Tuning a minibinder against a bacterial Roadblock/LC7 family protein

The target, a bacterial Roadblock/LC7 family protein: MSLREQLTSMLEQVEGAFAVMLMGYDCIAIDEVQQGAAGFDVQTMAVEYGTVIKEIRRTIEVVGAGEMEEITITTANSRMIIRVLNDEFFAAFVLSKEGNLGKARYLLRAKALELVEAVG

The starting design, a 68-residue minibinder: NPSDRANRKRRVLVTAPASLSEKGALTATIEVLVEMSMPDAEADRRARELKSRVAERLLPFLRRKAAQ

The predicted pose of the binder on its target:
Amino acid sequence: MSLREQLTSMLEQVEGAFAVMLMGYDCIAIDEVQQGAAGFDVQTMAVEYGTVIKEIRRTIEVVGAGEMEEITITTANSRMIIRVLNDEFFAAFVLSKEGNLGKARYLLRAKALELVEAVG
Amino acid sequence: NPSDRANRKRRVLVTAPASLSEKGALTATIEVLVEMSMPDAEADRRARELKSRVAERLLPFLRRKAAQ
């Protein structure tokens, strides 16, 4: 199953999700799939949130706090959940506040190896 | 060489809220899940330090949001 097909399938399974993406730590998406309402700029979010994610990753290294696994960022209008896949990539869901975060978290964990394989 | 101490792997959730008063109610919360492999007392100390530092990193993020 291609990366695009994997991401599309994941997005379809999560009620209230607007987007799913696979990204490098340079804030460049390898691929992304979107659905739902207009006015949601996933590319802008990827850059803004990717910058924060990189800074948190660096902070964890400086503190010596262990291995980063997952980050959830909640704002007034949305949530983003990311899952570290390896040293090169992470995957993310963007959801409404009412979206099924638990299903998104589950799929990110369950599909992690398949997503890495699909890139390569 | 892995640690020779007891296997004390655990997942620690660090939650850091932030708000930017210049824009009123512009807020965000970051939750960071970290797998720690160290004694509980050390893990607790590092989790507290991480929480403080993550909170500081949220302010530039909120300022960028406010500039939009």

The target site paired an exposed strand edge, Glu67 to Thr74, with a helical face bearing hydrophobic Val52, Ile56, Ile60 and Val63 beside acidic Glu48 and Glu55. The binder's second strand hydrogen-bonded along that edge, while its second helix covered the helical face. All structures and binding effects described here were computed, not measured.

Round 1 made three binder swaps: p.Glu31Asp, p.Glu35Tyr and p.Leu50Arg. The two strand glutamates had formed backbone hydrogen bonds with target Thr72 and Glu67, respectively, and helical Leu50 had rested on target Thr59 and Ile60. Predicted binding was far weaker. No reliable pose emerged, so the cost of placing arginine against a largely hydrophobic patch was only a possible explanation.

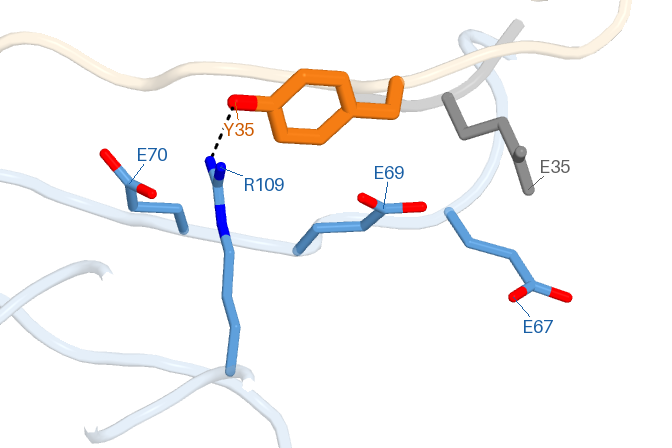
The p.Glu35Tyr swap, with the old side chain gray, the new one orange and target Glu67, Glu69, Glu70 and Arg109 blue. Each close-up shows one of several predicted models, with close polar atoms joined by dashes; a bond that most other predictions lack is treated as absent in the text.

Round 2 tried p.Met38Glu in a loop, where methionine had grazed target Gly64 and Ala65. The swap was predicted to improve binding, and this design became the current lead. Glutamate only brushed target Gly64, while binder Leu50 gained contact with target Ala65. A charged residue may have suited this peripheral position, though the contacts offered no clear cause.

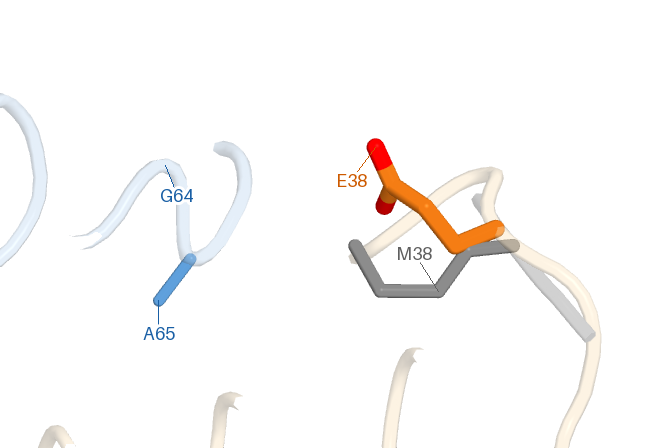
The p.Met38Glu swap beside target Gly64 and Ala65.

Round 3 combined p.Ala28Val, p.Val32Leu and p.Ala55Arg. On the binder's strand, Ala28 had skimmed target Thr74 and Thr75, and Val32 had sat against target Ile56 and Ile71; helical Ala55 had no lasting contact. The design was predicted to bind far worse. Leu32 kept the same partners and the other new residues added little, while binder Leu58 lost target Val52. The extra bulk may have disturbed the fit.

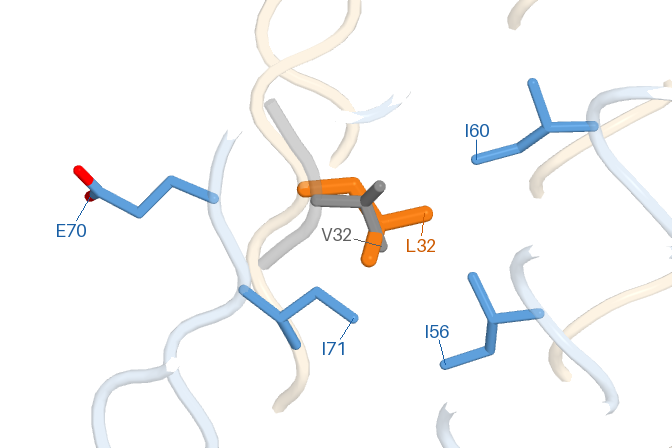
The p.Val32Leu swap among target Ile56, Ile60 and Ile71.

Round 4 brought together p.Ala25Ile, p.Glu31Phe and p.Val32Leu on the strand. Binder Ala25 had no steady partner, Glu31 had paired with target Thr72, and Val32 had met target Ile56 and Ile71. Predicted binding was much weaker. Leu32 retained its partners, but Phe31 lost the backbone bond, suggesting looser strand pairing.

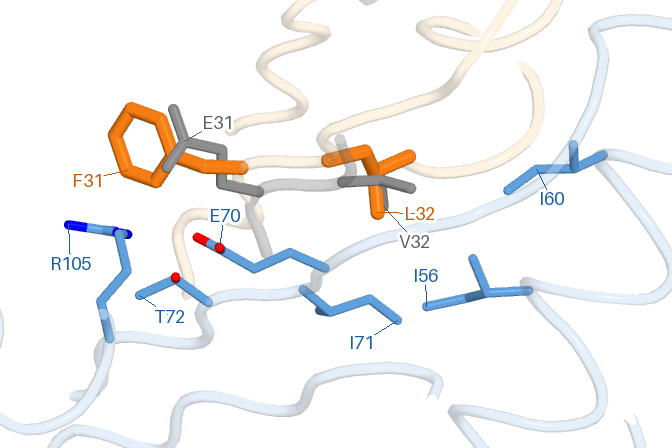
The p.Val32Leu and p.Glu31Phe swaps near target Ile56, Ile71 and Thr72.

Round 5 isolated p.Glu31Phe, at the position paired with target Thr72. It was predicted to impair binding greatly. The backbone bond survived, although binder Lys65 lost one to target Ala76. The local contacts did not explain so large an effect.

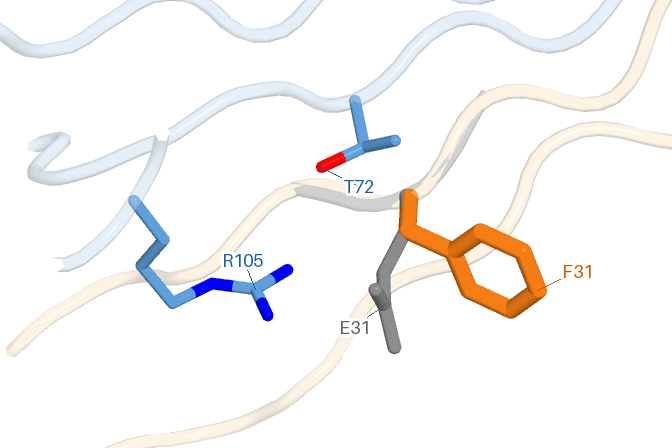
The p.Glu31Phe swap with target Thr72 and Arg105.

Round 6 joined p.Leu26Ile and p.Ala28Val to p.Glu31Phe. Binder Leu26, also on the strand, had lacked stable contacts, Ala28 had grazed target Thr74 and Thr75, and Glu31 had bonded to target Thr72. Predicted binding was far weaker. Phe31 now paired with target Glu69 and Glu70, while binder Val32 left target Ile56 and Ile71. The strand had apparently slipped without adequate replacement packing.

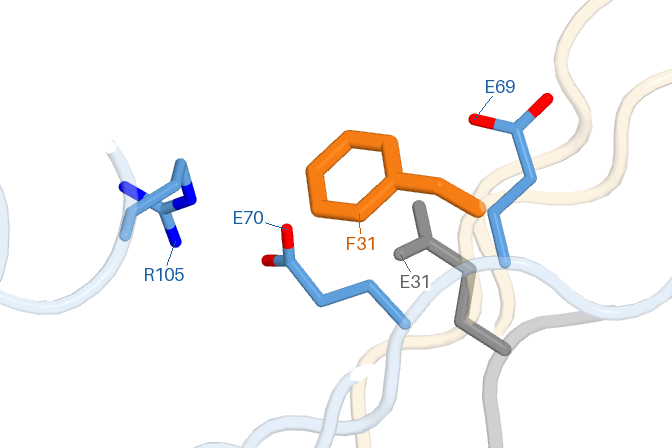
The p.Glu31Phe swap near target Glu69 and Glu70, with the old binder laid onto the new pose.

Round 7 used just p.Leu26Ile and p.Glu31Phe, changing the unengaged leucine and the partner of target Thr72. Predicted binding was about the same as for the current lead. Phe31 kept its backbone bond and also leaned on that threonine. Ile26 seemed to offset the penalty of round 5, though it made no steady contact that showed how.

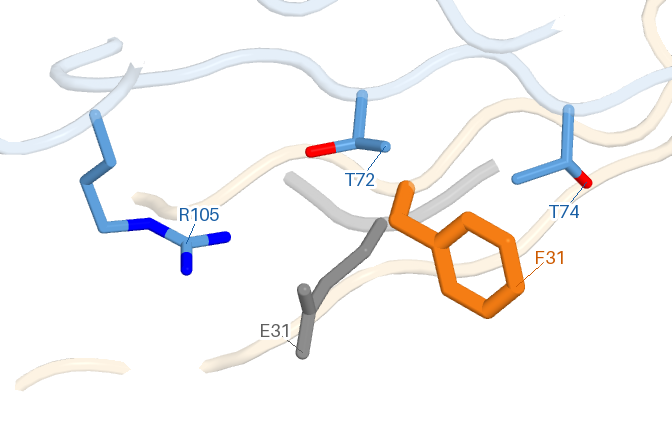
The p.Glu31Phe swap beside target Thr72, Thr74 and Arg105.

Round 8 tested p.Arg57Ile on the helix, where arginine had lightly touched target Glu55 and Thr59. The design was predicted to bind much worse. Isoleucine settled against target Glu55 and Ile56, but binder Leu50 and Leu58 lost target Ala65 and Val52, respectively. A local gain may have cost packing elsewhere along the helix in this pose.

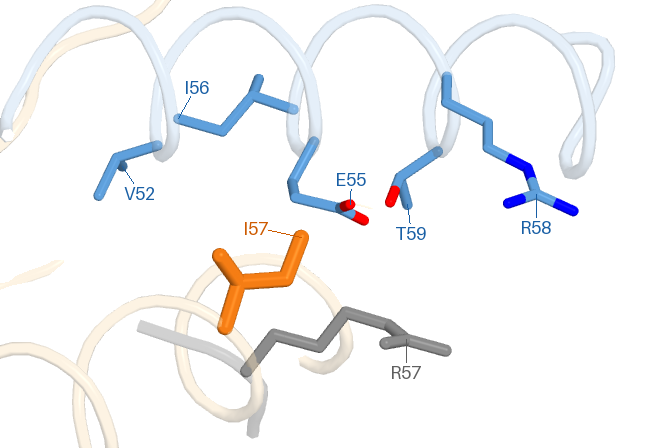
The p.Arg57Ile swap facing target Glu55, Ile56 and Thr59.

Round 9 paired p.Thr27Gly with p.Leu58Gln. Strand residue Thr27 had skirted target Thr74 to Ala76, and helical Leu58 had covered target Val52 and Ile56. The pair was predicted to impair binding. Gly27 stayed marginal, and Gln58 merely brushed target Val52. Lost hydrophobic contact or a more flexible strand could have been responsible.

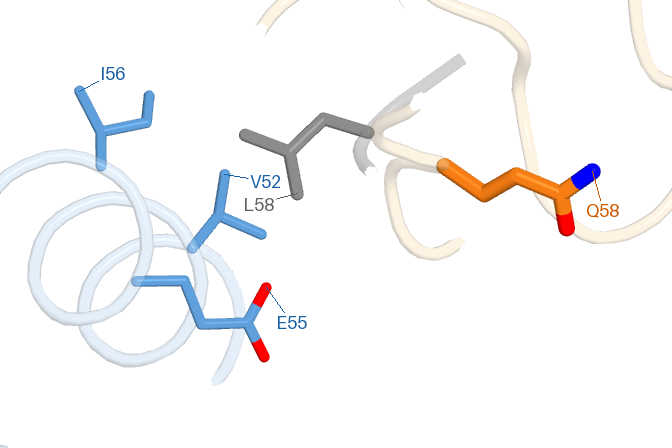
The p.Leu58Gln swap near target Val52, Glu55 and Ile56.

Round 10 combined p.Glu31Phe, p.Val32Leu and p.Arg57Ile. On the target, the glutamate had paired with Thr72, the valine had contacted Ile56 and Ile71, and the arginine had grazed Glu55 and Thr59. Predicted binding was stronger, and all three swaps entered the current lead.

The strand pairing shifted by two residues, with binder Thr27 replacing Thr29 opposite target Thr74. Phe31 bonded to the backbone of target Glu69 and Glu70, Leu32 reached target Ile60 and Ala65, and Ile57 met target Glu55 and Ile56. The swaps probably suited this new alignment jointly, since two had been predicted to impair binding greatly on their own.

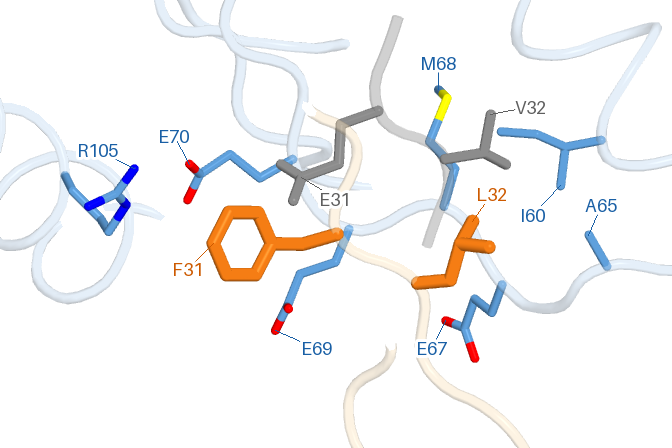
The p.Glu31Phe and p.Val32Leu swaps near target Ile60, Ala65, Glu69 and Glu70, with the old binder laid onto the new pose.

Round 11 introduced p.Leu26Ile and p.Glu35Asp. In the shifted pose, binder Leu26 had lain against target Thr75, and Glu35 had no regular partner. Predicted binding was essentially unchanged, and the lead stayed. Ile26 kept that contact and Asp35 remained free, as might be expected of conservative swaps at the margins.

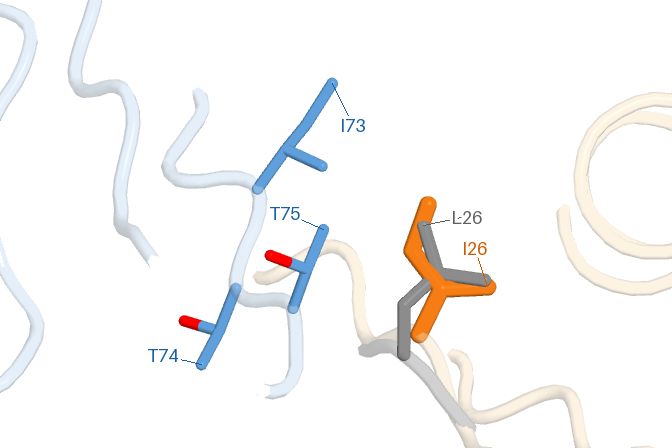
The p.Leu26Ile swap beside target Ile73, Thr74 and Thr75.

Round 12 made p.Ala28Val and p.Pro60Arg. Binder Ala28 had scarcely reached target Thr72 and Ile73, and helical Pro60 had no persistent contact. The design was predicted to bind better and became the current lead. Val28 nestled against target Ile73, and Arg60 formed a salt bridge with target Glu55. Fuller packing, charge pairing or removal of a helix-straining proline could each have contributed.

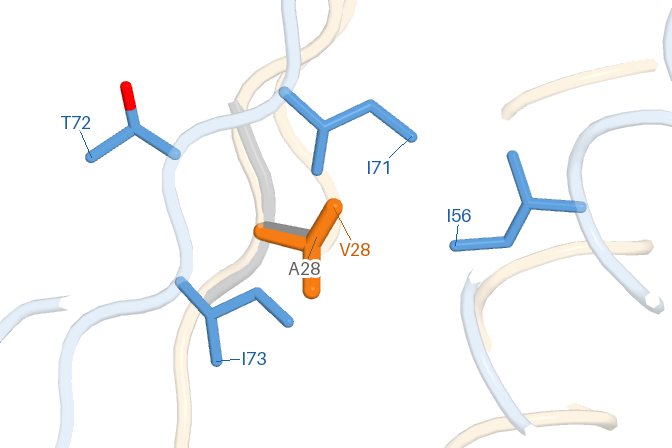
The p.Ala28Val swap among target Ile56, Ile71, Thr72 and Ile73.

Round 13 tried p.Leu32Lys and p.Gln68Glu. Binder Leu32 had pressed on target Ile60 and Ala65, while terminal Gln68 had brushed target Glu48. Predicted binding was far weaker. Lys32 made only glancing contacts, Glu68 held none, and salt bridges to target Glu67 and Glu69 disappeared. Charged lysine was probably a poor match for the hydrophobic patch, though Glu68 might also have repelled target Glu48.

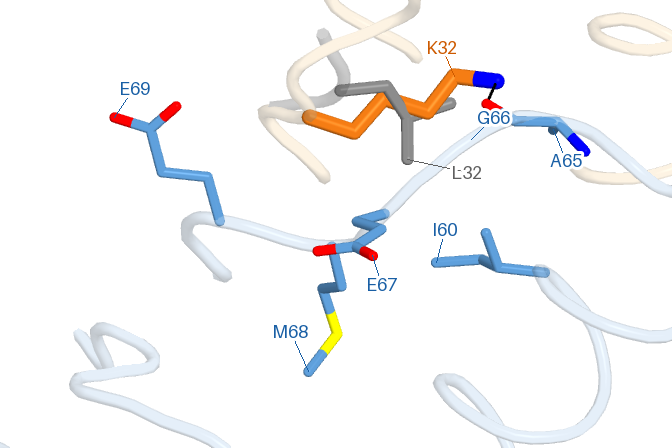
The p.Leu32Lys swap near target Ile60, Ala65 and Glu67.

Round 14 applied p.Leu32Pro, p.Arg64Met and p.Lys65Met. The leucine had covered target Ile60 and Ala65; on the binder's helix, Arg64 had grazed target Glu55 and Lys65 had bridged to target Glu48. The set was predicted to impair binding severely. Pro32 lost the packing, Met64 only skimmed target Glu48, and Met65 disengaged. Proline's poor fit in strands and the missing salt bridge were both plausible causes.

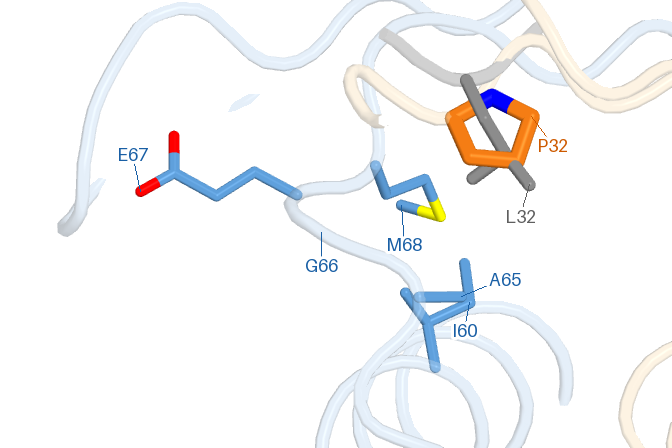
The p.Leu32Pro swap beside target Ile60, Ala65 and Glu67.

Round 15 tested p.Arg11Tyr and p.Phe31Ser. Arg11, on the binder's first strand, had bridged to target Glu69 while lying near the like charge of target Arg109; Phe31 had paired with target Glu69 and Glu70. Predicted binding was similar, and neither swap was kept. Tyr11 rested on target Glu69, and Ser31 preserved the backbone bonds, suggesting that the aromatic ring was dispensable by this stage.

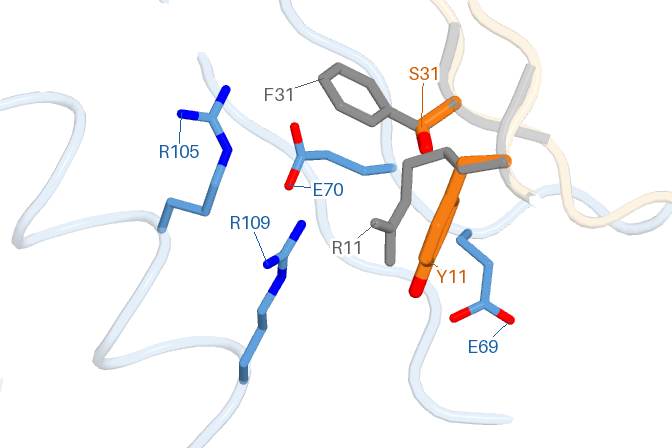
The p.Phe31Ser and p.Arg11Tyr swaps with target Glu69, Glu70, Arg105 and Arg109.

Round 16 combined p.Leu26Asn, p.Glu49Tyr and p.Arg53Thr. Binder Leu26 had lightly contacted target Tyr49, Thr74 and Thr75. On the binder's helix, Glu49 and Arg53 had both met target Val63, with Arg53 also reaching target Thr59. The design was predicted to bind far worse. Asn26 met target Ala76 and the new tyrosine kept target Val63, but Thr53 retained only target Thr59. The strand slid back toward its earlier alignment, which probably undid favorable packing.

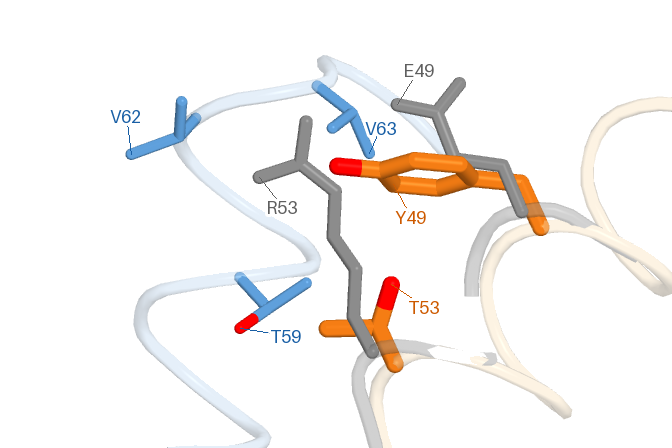
The p.Arg53Thr and p.Glu49Tyr swaps facing target Thr59, Val62 and Val63.

Round 17 made p.Phe31Met, p.Arg46Gln and p.Arg60His. Binder Phe31 had paired with target Glu69 and Glu70, helical Arg46 had touched target Val63 and Ala65 and bonded to the Gly64 backbone, and Arg60 had bridged to target Glu55. Predicted binding held about level, leaving the lead unchanged. Met31 and Gln46 reproduced the old contacts, whereas His60 lost the salt bridge, hinting that it was not essential.

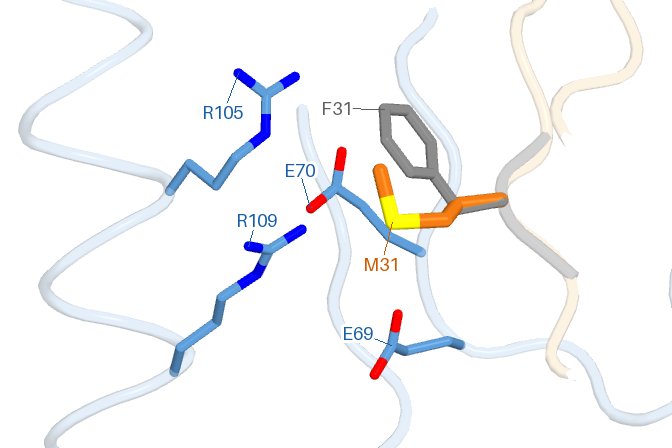
The p.Phe31Met swap near target Glu69, Glu70, Arg105 and Arg109.

The best design overall came from round 12 and was predicted to bind far better than the start, with a confidently modelled interface. It carried p.Ala28Val, p.Glu31Phe, p.Val32Leu, p.Met38Glu, p.Arg57Ile and p.Pro60Arg.

Its sequence: NPSDRANRKRRVLVTAPASLSEKGALTVTIFLLVEMSEPDAEADRRARELKSRVAEILLRFLRRKAAQ

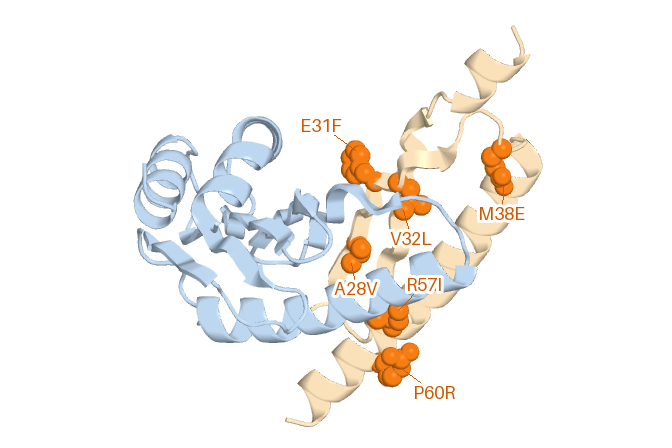
The whole final complex, with the target pale blue, the binder pale orange and side chains that differ from the start as orange spheres.

The predictions favored a binder strand whose positions 27, 29, 31 and 33 paired through their backbones with the target edge from Thr74 to Glu67. Once that alignment was established, position 31 accepted phenylalanine, serine or methionine. The intervening positions favored hydrophobic side chains: Val28 against target Ile73, Ile30 against target Ile56 and Ile71, and Leu32 against target Ile60 and Ala65.

On the binder's helix, the favored design used hydrophobic Leu50, Val54, Ile57 and Phe61, with long polar side chains at 46, 49 and 53 around target Val63. Binder Lys9, Arg11, Arg60 and Lys65 met target glutamates around the rim, although both arginines appeared replaceable. The predictions disfavored designs with lysine or proline at 32, arginine at 50, threonine at 53, glutamine at 58 or methionine at 65, each tested only alongside other swaps. They also favored matching strand and helix together, because side chains that were costly alone could belong to a better combination once the pairing shifted.